The target was a thiamine-binding protein domain-containing protein from Alloscardovia, possibly just one domain of it: MNNCSIAIQVLPMKVSDYIPDIDRVIYYLQDRFPDAQVTPFETVIEGEYDECMDALRQCALIASEHGSDDIIVNAKIAYGQILTSEEKTSKFMK

The starting binder was a nanobody, numbered here sequentially along its chain: QVQLQESGGGLVQAGGSLRLSCTASGRSLSVTFLGWFRQAPGKDREFVAAISRKRGRTDNAGSVKGRFTISRDNAKNTVYLQMNSLKPEDTAVYYCAAGAGNFDTRVYEVLYWGQGTQVTVSS

Computed backbone of the complex, before any changes:
């Protein structure tokens, strides 16, 4: 049972062409977490706490590997008996 | 940094088969796929096939679907391209590639290229 969800927003600083840095992080999260939800603002992952936190730790490293060396990562972390993204949003879907 | 070494190219008659290998060494957190591109004389380099590193999803260009199969051996850090039912149109230099990609949208950013291996298909 998944006990962690993290919404992750990566902000590469001091570069004009920052989209590739963000895309590389998104691709990593999608490869590691098949059910990752990409939105205009953030990518939401779900899993076990240690796996989610390890992925969060790597986001700045990935973003800076071939791009900006000044990275801000915004994260919202939910832990415990959480609702899945589907469970949270299903009542609003048409 | 990732280094890519191809092998297995050569001359083959139409209808024949070849298997290309690519061994990856080094490290990059950004690399989420390994794959193959090819370049025929006078043409731009084009996508052939990709396999995702963690999940093993595969994607093939339409022109090779059903004839080429990409696979991997994680213990050897190697990807393979099995090429069957080869046609003269498949003649090209085949490049191993590693990079960041989205298999749903079929967008692949190549970060590292191999040196290339020649495949020639005679009629």
């Amino acid at each position: 049972m998944n006990n962690c969800s993290i919404a992750i927003q990566v902000l590469p600083m001091k570069v004009s062409d920052y989209i590739p840095d963000i895309d590389r992080v998104i691709y990593y999260l999608q490869d590691r977490f098949p059910d990752a939800q990409v939105t205009p603002f953030e990518t939401v992952i779900e899993g076990e706490y240690d796996e989610c936190m390890d992925a969060l730790r790597q986001c700045a490293l990935i973003a800076s590997e071939h791009g900006s060396d000044d990275i801000i990562v915004n994260a919202k972390i939910a832990y415990g008996q959480i609702l899945t993204s589907e469970e949270k949003t299903s009542k609003f879907m048409k | 940094q990732v280094q890519l070494q191809e092998s297995g190219g050569g001359l083959v008659q139409a209808g024949g088969s070849l298997r290309l290998s690519c061994t990856a060494s080094g490290r990059s957190l950004s690399v989420t796929f390994l794959g193959w591109f090819r370049q025929a004389p006078g043409k731009d380099r084009e996508f052939v096939a990709a396999i995702s590193r963690k999940r093993g999803r595969t994607d093939n260009a339409g022109s090779v679907k059903g004839r080429f199969t990409i696979s991997r051996d994680n213990a050897k850090n190697t990807v393979y391209l099995q090429m069957n039912s080869l046609k003269p149109e498949d003649t090209a230099v085949y490049y191993c590639a590693a990079g960041a990609g989205n298999f749903d949208t079929r967008v692949y950013e190549v970060l590292y290229w191999g040196q290339g291996t020649q495949v020639t298909v005679s009629s």

The site was mostly helical. One stretch of the target presented Arg24, Tyr27, Tyr28, Gln30, Asp31 and Arg32, followed by Pro34 in a loop. Another presented Gln58, Leu61, Ile62 and Glu65, followed by His66, also in a loop. Of the nanobody's three binding loops, CDR1 lay mainly against the second stretch, CDR2 sat around Asp31, and CDR3 reached Arg24, Tyr27, Gln30 and His66.

Nothing here was measured: the structures were modeled, and every verdict on binding is a prediction drawn from them. A script chose the swaps, all in the binder, and each mutant was built on and compared with the incumbent, the best design up to that point.

## Valine 107 to threonine

The first mutant changed valine 107 to threonine in CDR3, where the valine only grazed the target's Tyr27. Predicted affinity held about level, and the starting design remained the incumbent. Threonine has nearly the shape of valine, with a hydroxyl in place of a methyl, and here it made the same glancing contact.

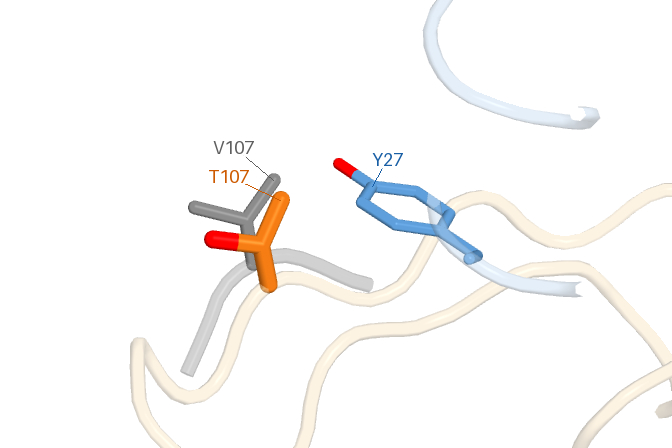
Valine 107 to threonine beside Tyr27, with the old side chain in gray, the new one in orange and target residues in blue. Dashes in these pictures mark polar contacts in a single prediction; the description keeps to bonds found in a majority of the models.

## Phenylalanine 103 to proline

Also in CDR3, phenylalanine 103 to proline replaced a residue with no lasting hold on the target. The swap was predicted to stabilize the complex, and this mutant became the incumbent. Pro103 had no lasting contact either, so the contacts did not explain the gain. Proline restricts the backbone and may have favored a loop shape suited to the site.

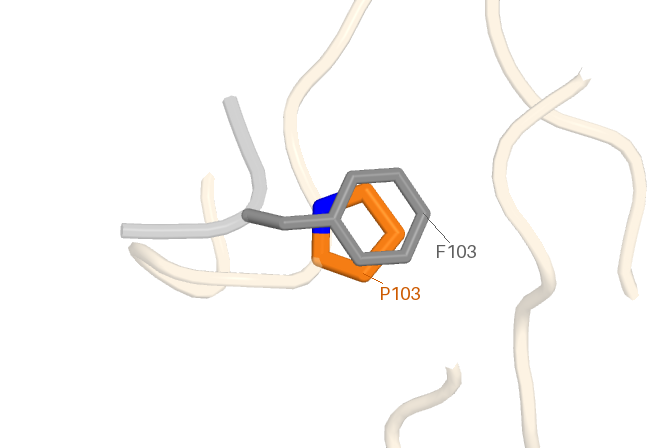
Phenylalanine 103 to proline, with no target residue near enough to draw.

## Serine 30 to isoleucine, arginine 53 to threonine

This mutant paired serine 30 to isoleucine in CDR1 with arginine 53 to threonine in CDR2. Ser30 had hydrogen-bonded to the target's Glu65 through both backbone and side chain, while Arg53 only brushed the target's Asp31.

Predicted affinity fell sharply, and the pair was dropped. Ile30 rested against the target's Arg24, Ile62, Glu65 and His66 but no longer bonded to Glu65, and the binder's Leu111 and Tyr112 both lost His66. Thr53 and its neighbors gained contacts around Asp31. Putting a greasy side chain where a hydroxyl had served a carboxylate was a plausible cause, though neither swap was tested alone.

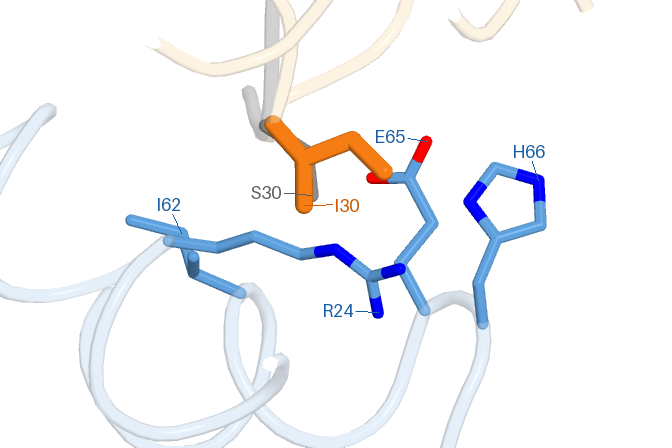
Serine 30 to isoleucine among the target's Arg24, Ile62, Glu65 and His66.

## Glycine 101 to aspartate, leucine 111 to glutamine

Two CDR3 swaps came together, glycine 101 to aspartate and leucine 111 to glutamine. The glycine had skimmed the target's Tyr27, and the leucine had leaned on its His66. The combination was predicted to be very harmful and was discarded. No reliable binding pose emerged, leaving no new contacts to inspect and no way to divide the blame.

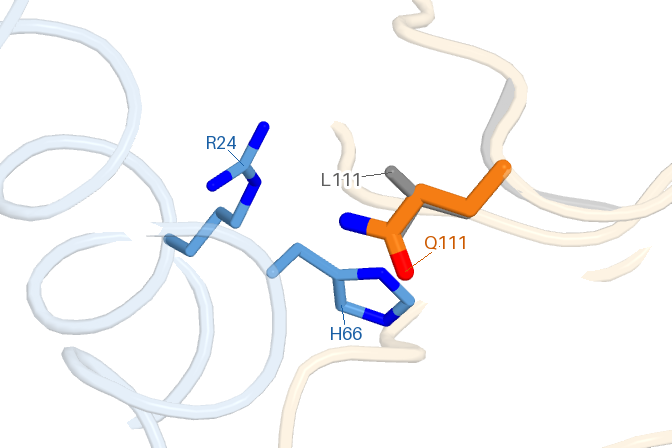
Leucine 111 to glutamine, overlaid on the incumbent's pose near the target's Arg24 and His66.

## Leucine 111 to histidine

Next came leucine 111 to histidine, again replacing the side chain that lay against the target's His66. It was predicted to be harmless but no improvement, so the incumbent stood. His111 formed a hydrogen bond to His66, while the binder's Tyr112 lost its bond and packing there. The binder's Ser30 and Arg53 also picked up contacts, and gains and losses may simply have canceled.

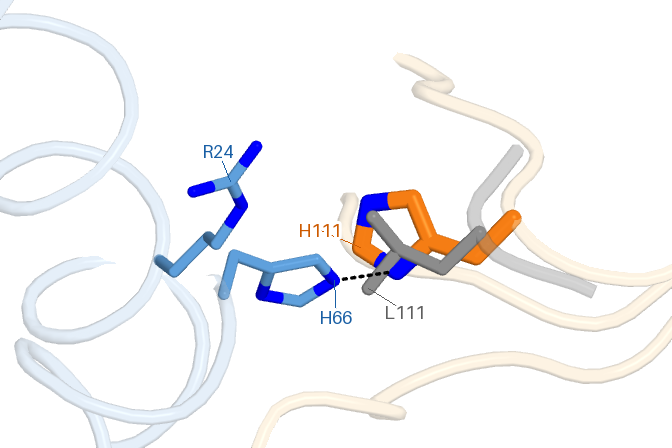
Leucine 111 to histidine near the target's Arg24 and His66.

## Leucine 111 to tyrosine

Leucine 111 to tyrosine put a different ring in the same spot beside the target's His66. Predicted affinity dropped steeply, and the leucine stayed. Tyr111 touched His66 and both packed against and hydrogen-bonded to the target's Arg24, but the binder's Ala100 lost Arg24 and Tyr112 lost His66.

Histidine had cost Tyr112 the same contacts with little predicted effect, so that loss alone was an unlikely explanation. The longer tyrosine may have crowded the arrangement around Arg24.

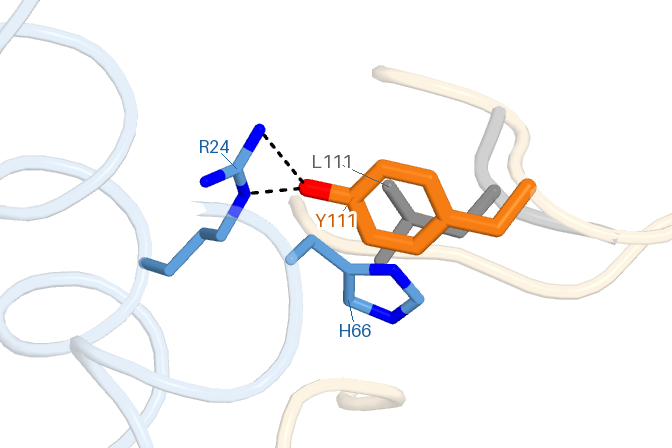
Leucine 111 to tyrosine with the target's Arg24 and His66.

## Threonine 32 to valine, arginine 55 to serine

Here threonine 32 to valine in CDR1 accompanied arginine 55 to serine in CDR2. Thr32 had nestled against the target's Tyr27 and Tyr28. Arg55 had lain along the target's Asp31 and Pro34, bonding to Asp31 through its backbone.

Predicted affinity barely moved, and neither swap was kept. Val32 held both tyrosines and also touched Asp31, although the binder's Ala100 slipped off Tyr27. Ser55 gave up the arginine's packing but retained the backbone bond and added a side-chain bond to Asp31. Similar shape at 32 and preserved bonding at 55 probably made the pair tolerable.

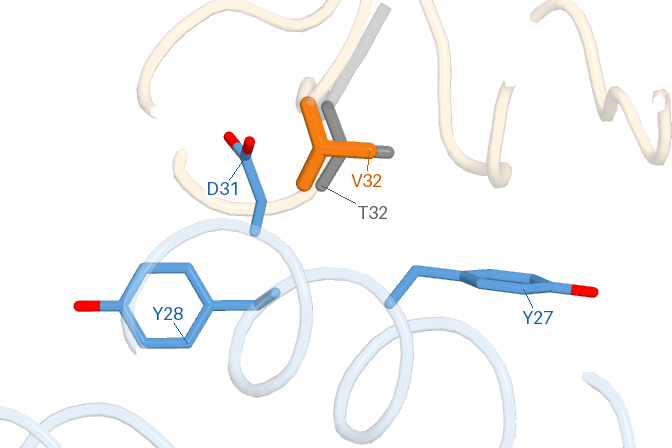
Threonine 32 to valine beside the target's Tyr27, Tyr28 and Asp31.

## Tyrosine 112 to proline

At the end of CDR3, tyrosine 112 to proline replaced a residue that both packed against the target's His66 and hydrogen-bonded to it. The swap was predicted to destabilize the complex severely and was rejected. Pro112 made no persistent contact with the target. It lacked the tyrosine's reach and hydroxyl, and its constrained backbone may also have distorted the base of the loop.

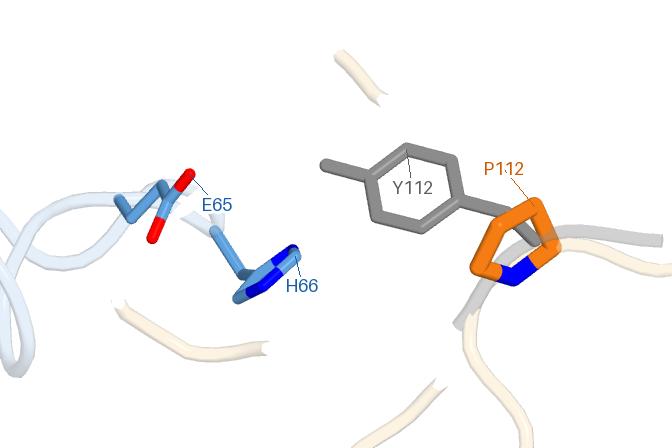
Tyrosine 112 to proline near the target's Glu65 and His66.

## Glutamate 109 to alanine

Glutamate 109 to alanine changed the CDR3 residue that formed a salt bridge with the target's Arg24. A large fall in predicted affinity followed, and the incumbent kept its place. Ala109, short and uncharged, did not engage the target. With no other contact changes to account for the fall, the charge pair looked important.

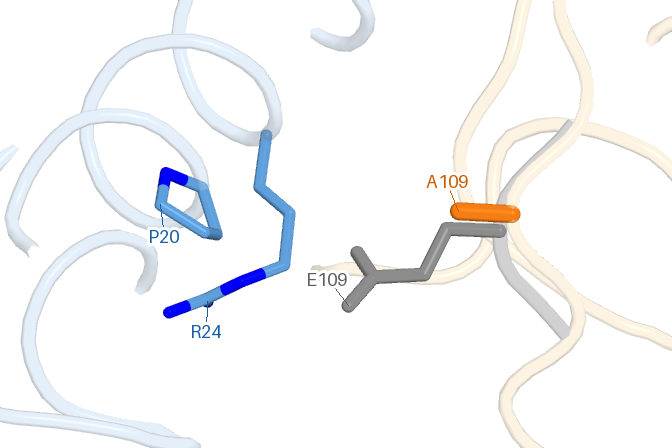
Glutamate 109 to alanine near the target's Pro20 and Arg24.

## Arginine 53 to asparagine

In CDR2, arginine 53 to asparagine altered a residue in only marginal contact with the target's Asp31. The swap was predicted to be neutral and was not carried forward. Asn53 stayed just as marginal, suggesting that the arginine's positive charge had contributed little despite the nearby acid.

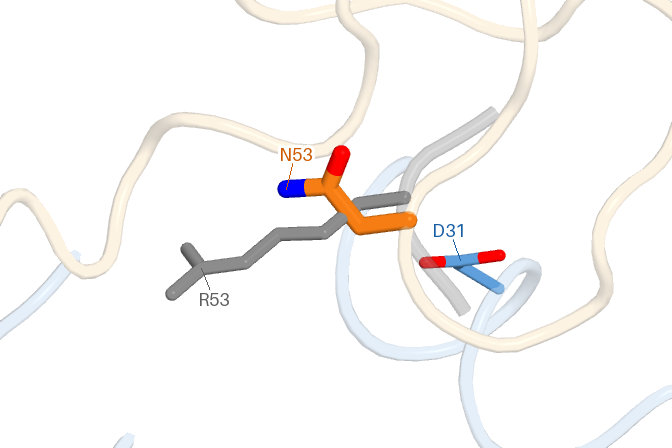
Arginine 53 to asparagine beside the target's Asp31.

## Serine 52 to glutamate, tyrosine 112 to tryptophan

This mutant combined serine 52 to glutamate in CDR2 with tyrosine 112 to tryptophan in CDR3. Ser52 had sat at the fringe of the target's Asp31, and Tyr112 had held the target's His66 by packing and a hydrogen bond.

Together they were predicted to be strongly destabilizing, and both were discarded. The mutant could not be placed on the target with confidence. Glutamate might have repelled Asp31, or tryptophan might have fitted poorly at His66, but the two effects could not be separated.

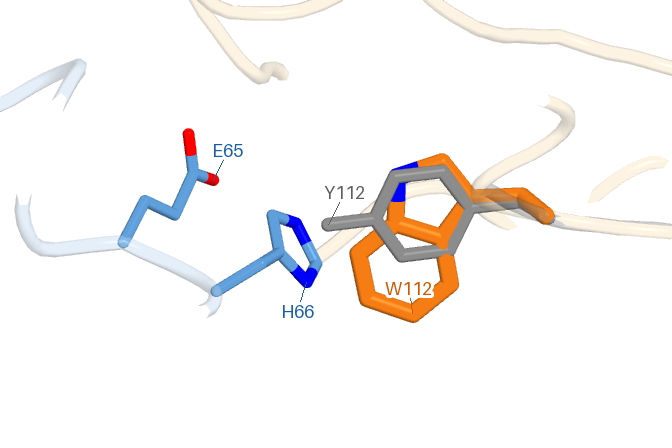
Tyrosine 112 to tryptophan near the target's Glu65 and His66.

## Arginine 55 to lysine, glutamate 109 to tryptophan

Arginine 55 to lysine arrived with glutamate 109 to tryptophan. The arginine had contacted the target's Asp31 and Pro34, and the glutamate had paired with its Arg24. Predicted affinity plunged, so the incumbent was unchanged. No trustworthy pose was found. Since lysine preserved the charge at 55, and alanine had already shown the predicted cost of losing Glu109, tryptophan was the likelier culprit, though unproven.

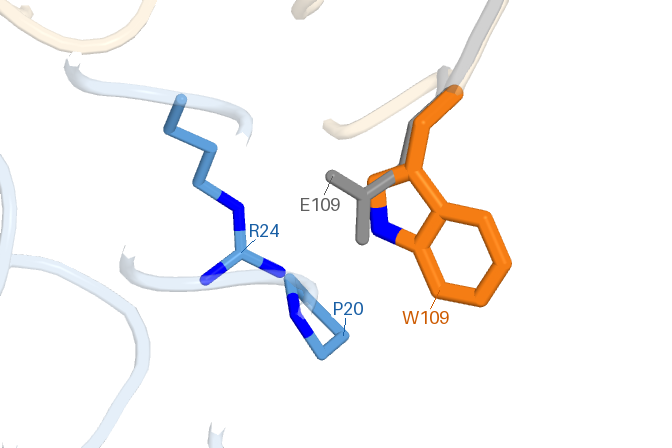
Glutamate 109 to tryptophan, overlaid on the incumbent's pose near the target's Pro20 and Arg24.

## Glycine 101 to lysine

Glycine 101 to lysine added a long side chain where CDR3 passed lightly over the target's Tyr27. This single swap was predicted to do great harm and was dropped. As with the mutant containing Asp101, the binding pose became uncertain. Opposite charges had thus fared alike, hinting that the position needed glycine's small size or backbone freedom, although the aspartate had not been tested alone.

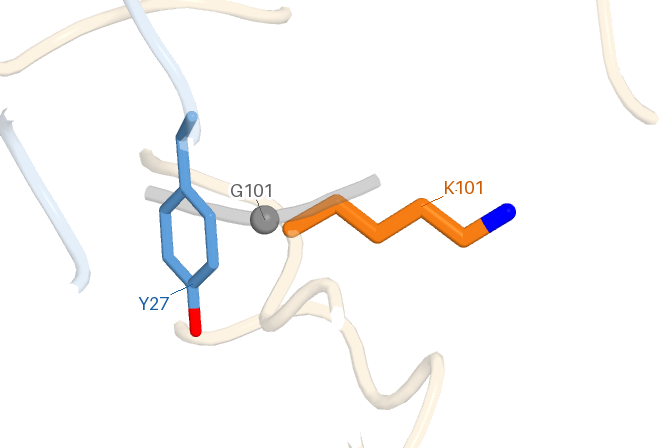
Glycine 101 to lysine beside the target's Tyr27.

## Glutamate 109 to tyrosine

With glutamate 109 to tyrosine, an aromatic ring replaced the salt-bridge partner of the target's Arg24. Predicted affinity fell, though less than with alanine, and the glutamate stayed. Tyr109 found no stable contact, while the binder's Ser30 gained a hydrogen bond to Arg24 that may have softened the loss. Every replacement tried at 109 had removed the negative charge, and every such mutant had fared worse.

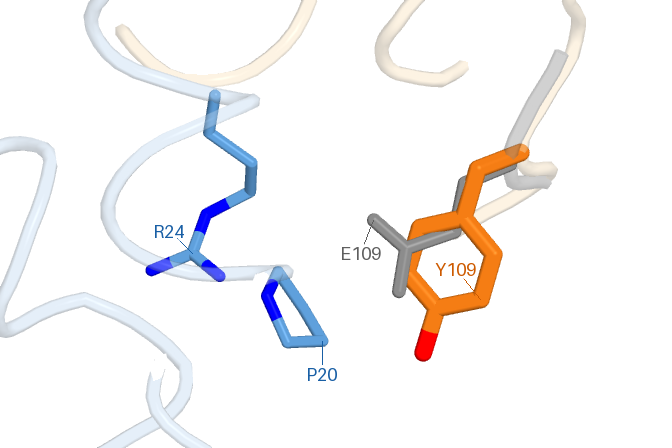
Glutamate 109 to tyrosine near the target's Pro20 and Arg24.

## Threonine 32 to tyrosine

In CDR1, threonine 32 to tyrosine changed the residue tucked against the target's Tyr27 and Tyr28. The complex was predicted to be far less stable, and the swap was rejected. There was no dependable pose to examine. Because the similarly sized valine had been tolerated in a double mutant, the ring was probably too large for the space.

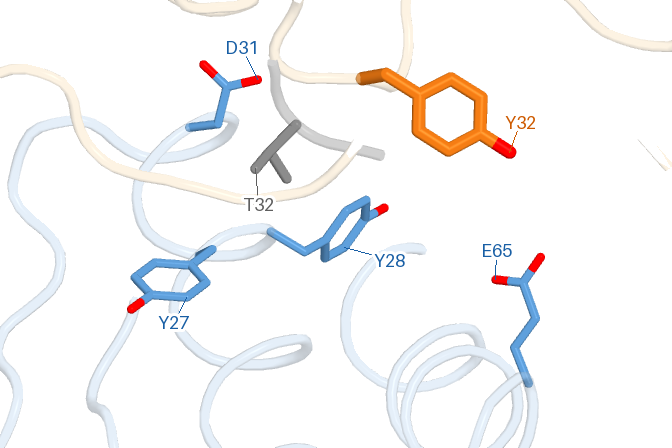
Threonine 32 to tyrosine, overlaid on the incumbent's pose near the target's Tyr27, Tyr28, Asp31 and Glu65.

## Valine 107 to threonine, with Pro103

Valine 107 to threonine came up again, now on the incumbent carrying Pro103, where the valine still only grazed the target's Tyr27. This time it was predicted to be helpful, and the mutant became the incumbent. Thr107 packed against Tyr27 and hydrogen-bonded to it, as valine's side chain could not.

Pro103 was the only sequence difference from the first attempt, so it may have positioned the loop for that bond. Variation between predictions could also have contributed.

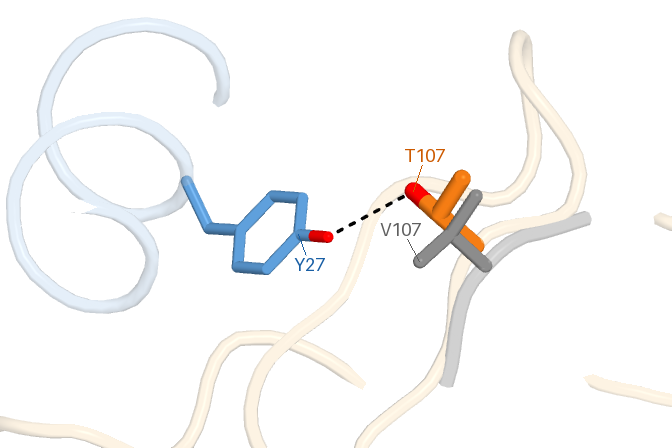
Valine 107 to threonine beside the target's Tyr27.

## Lysine 54 to phenylalanine, arginine 106 to glycine

This mutant joined lysine 54 to phenylalanine in CDR2 with arginine 106 to glycine in CDR3. Lys54 had lain against the target's Asp31 and Arg32, with a backbone hydrogen bond to Asp31. Arg106 had no regular contact with the target.

Predicted affinity rose, and the new incumbent took both swaps. Phe54 kept the lysine's contacts and added the target's Tyr28, while Gly106 stayed clear of the interface. The binder's Arg53 gained a backbone bond to Asp31, and Arg55 bonded to the target backbone at Gln30 and Asp31. Meanwhile the binder's Thr32 lost Tyr27 and Leu111 lost His66. An uncharged ring plausibly suited a tyrosine and an arginine better than lysine had, but the credit belonged to the pair.

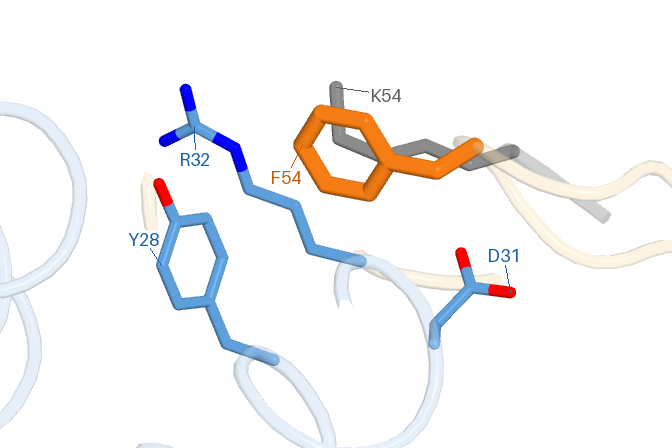
Lysine 54 to phenylalanine among the target's Tyr28, Asp31 and Arg32.

## What the predictions favored

The best design carried Phe54, Pro103, Gly106 and Thr107. Its interface was modeled with confidence, and its predicted affinity was far above that of the starting nanobody.

Its sequence was: QVQLQESGGGLVQAGGSLRLSCTASGRSLSVTFLGWFRQAPGKDREFVAAISRFRGRTDNAGSVKGRFTISRDNAKNTVYLQMNSLKPEDTAVYYCAAGAGNPDTGTYEVLYWGQGTQVTVSS

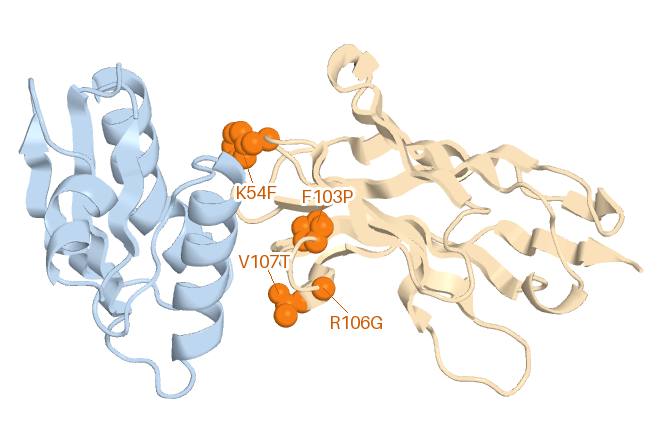
The final complex, with the target in pale blue, the binder in pale orange and side chains that differ from the start as orange spheres.

In CDR1, the predictions favored hydrogen-bond donors facing the target's Glu65, supplied by the binder's Ser28, Ser30 and the backbone of Leu29. That leucine also covered the target's Leu61 and Ile62, and a compact side chain at binder position 32 fitted against the target's Tyr28. In CDR2, binder residues 52 to 55 surrounded the target's Asp31 with hydrogen bonds, many from the backbone. The best design had an aromatic ring at 54, introduced together with Gly106.

In CDR3, the predictions favored an acid at 109 for the target's Arg24, tyrosine at 112 for its His66, and glycine at 101. Around the target's Tyr27 sat the binder's Ala100, Asn102 and Thr107, whose hydroxyl was predicted to help once proline occupied 103.

The predictions argued against removing the charge at 109, putting tyrosine at 32 or 111, adding a charged side chain at 101, or placing proline at 112. Isoleucine at 30 and glutamate at 52 were also suspect, though each appeared only in a double mutant.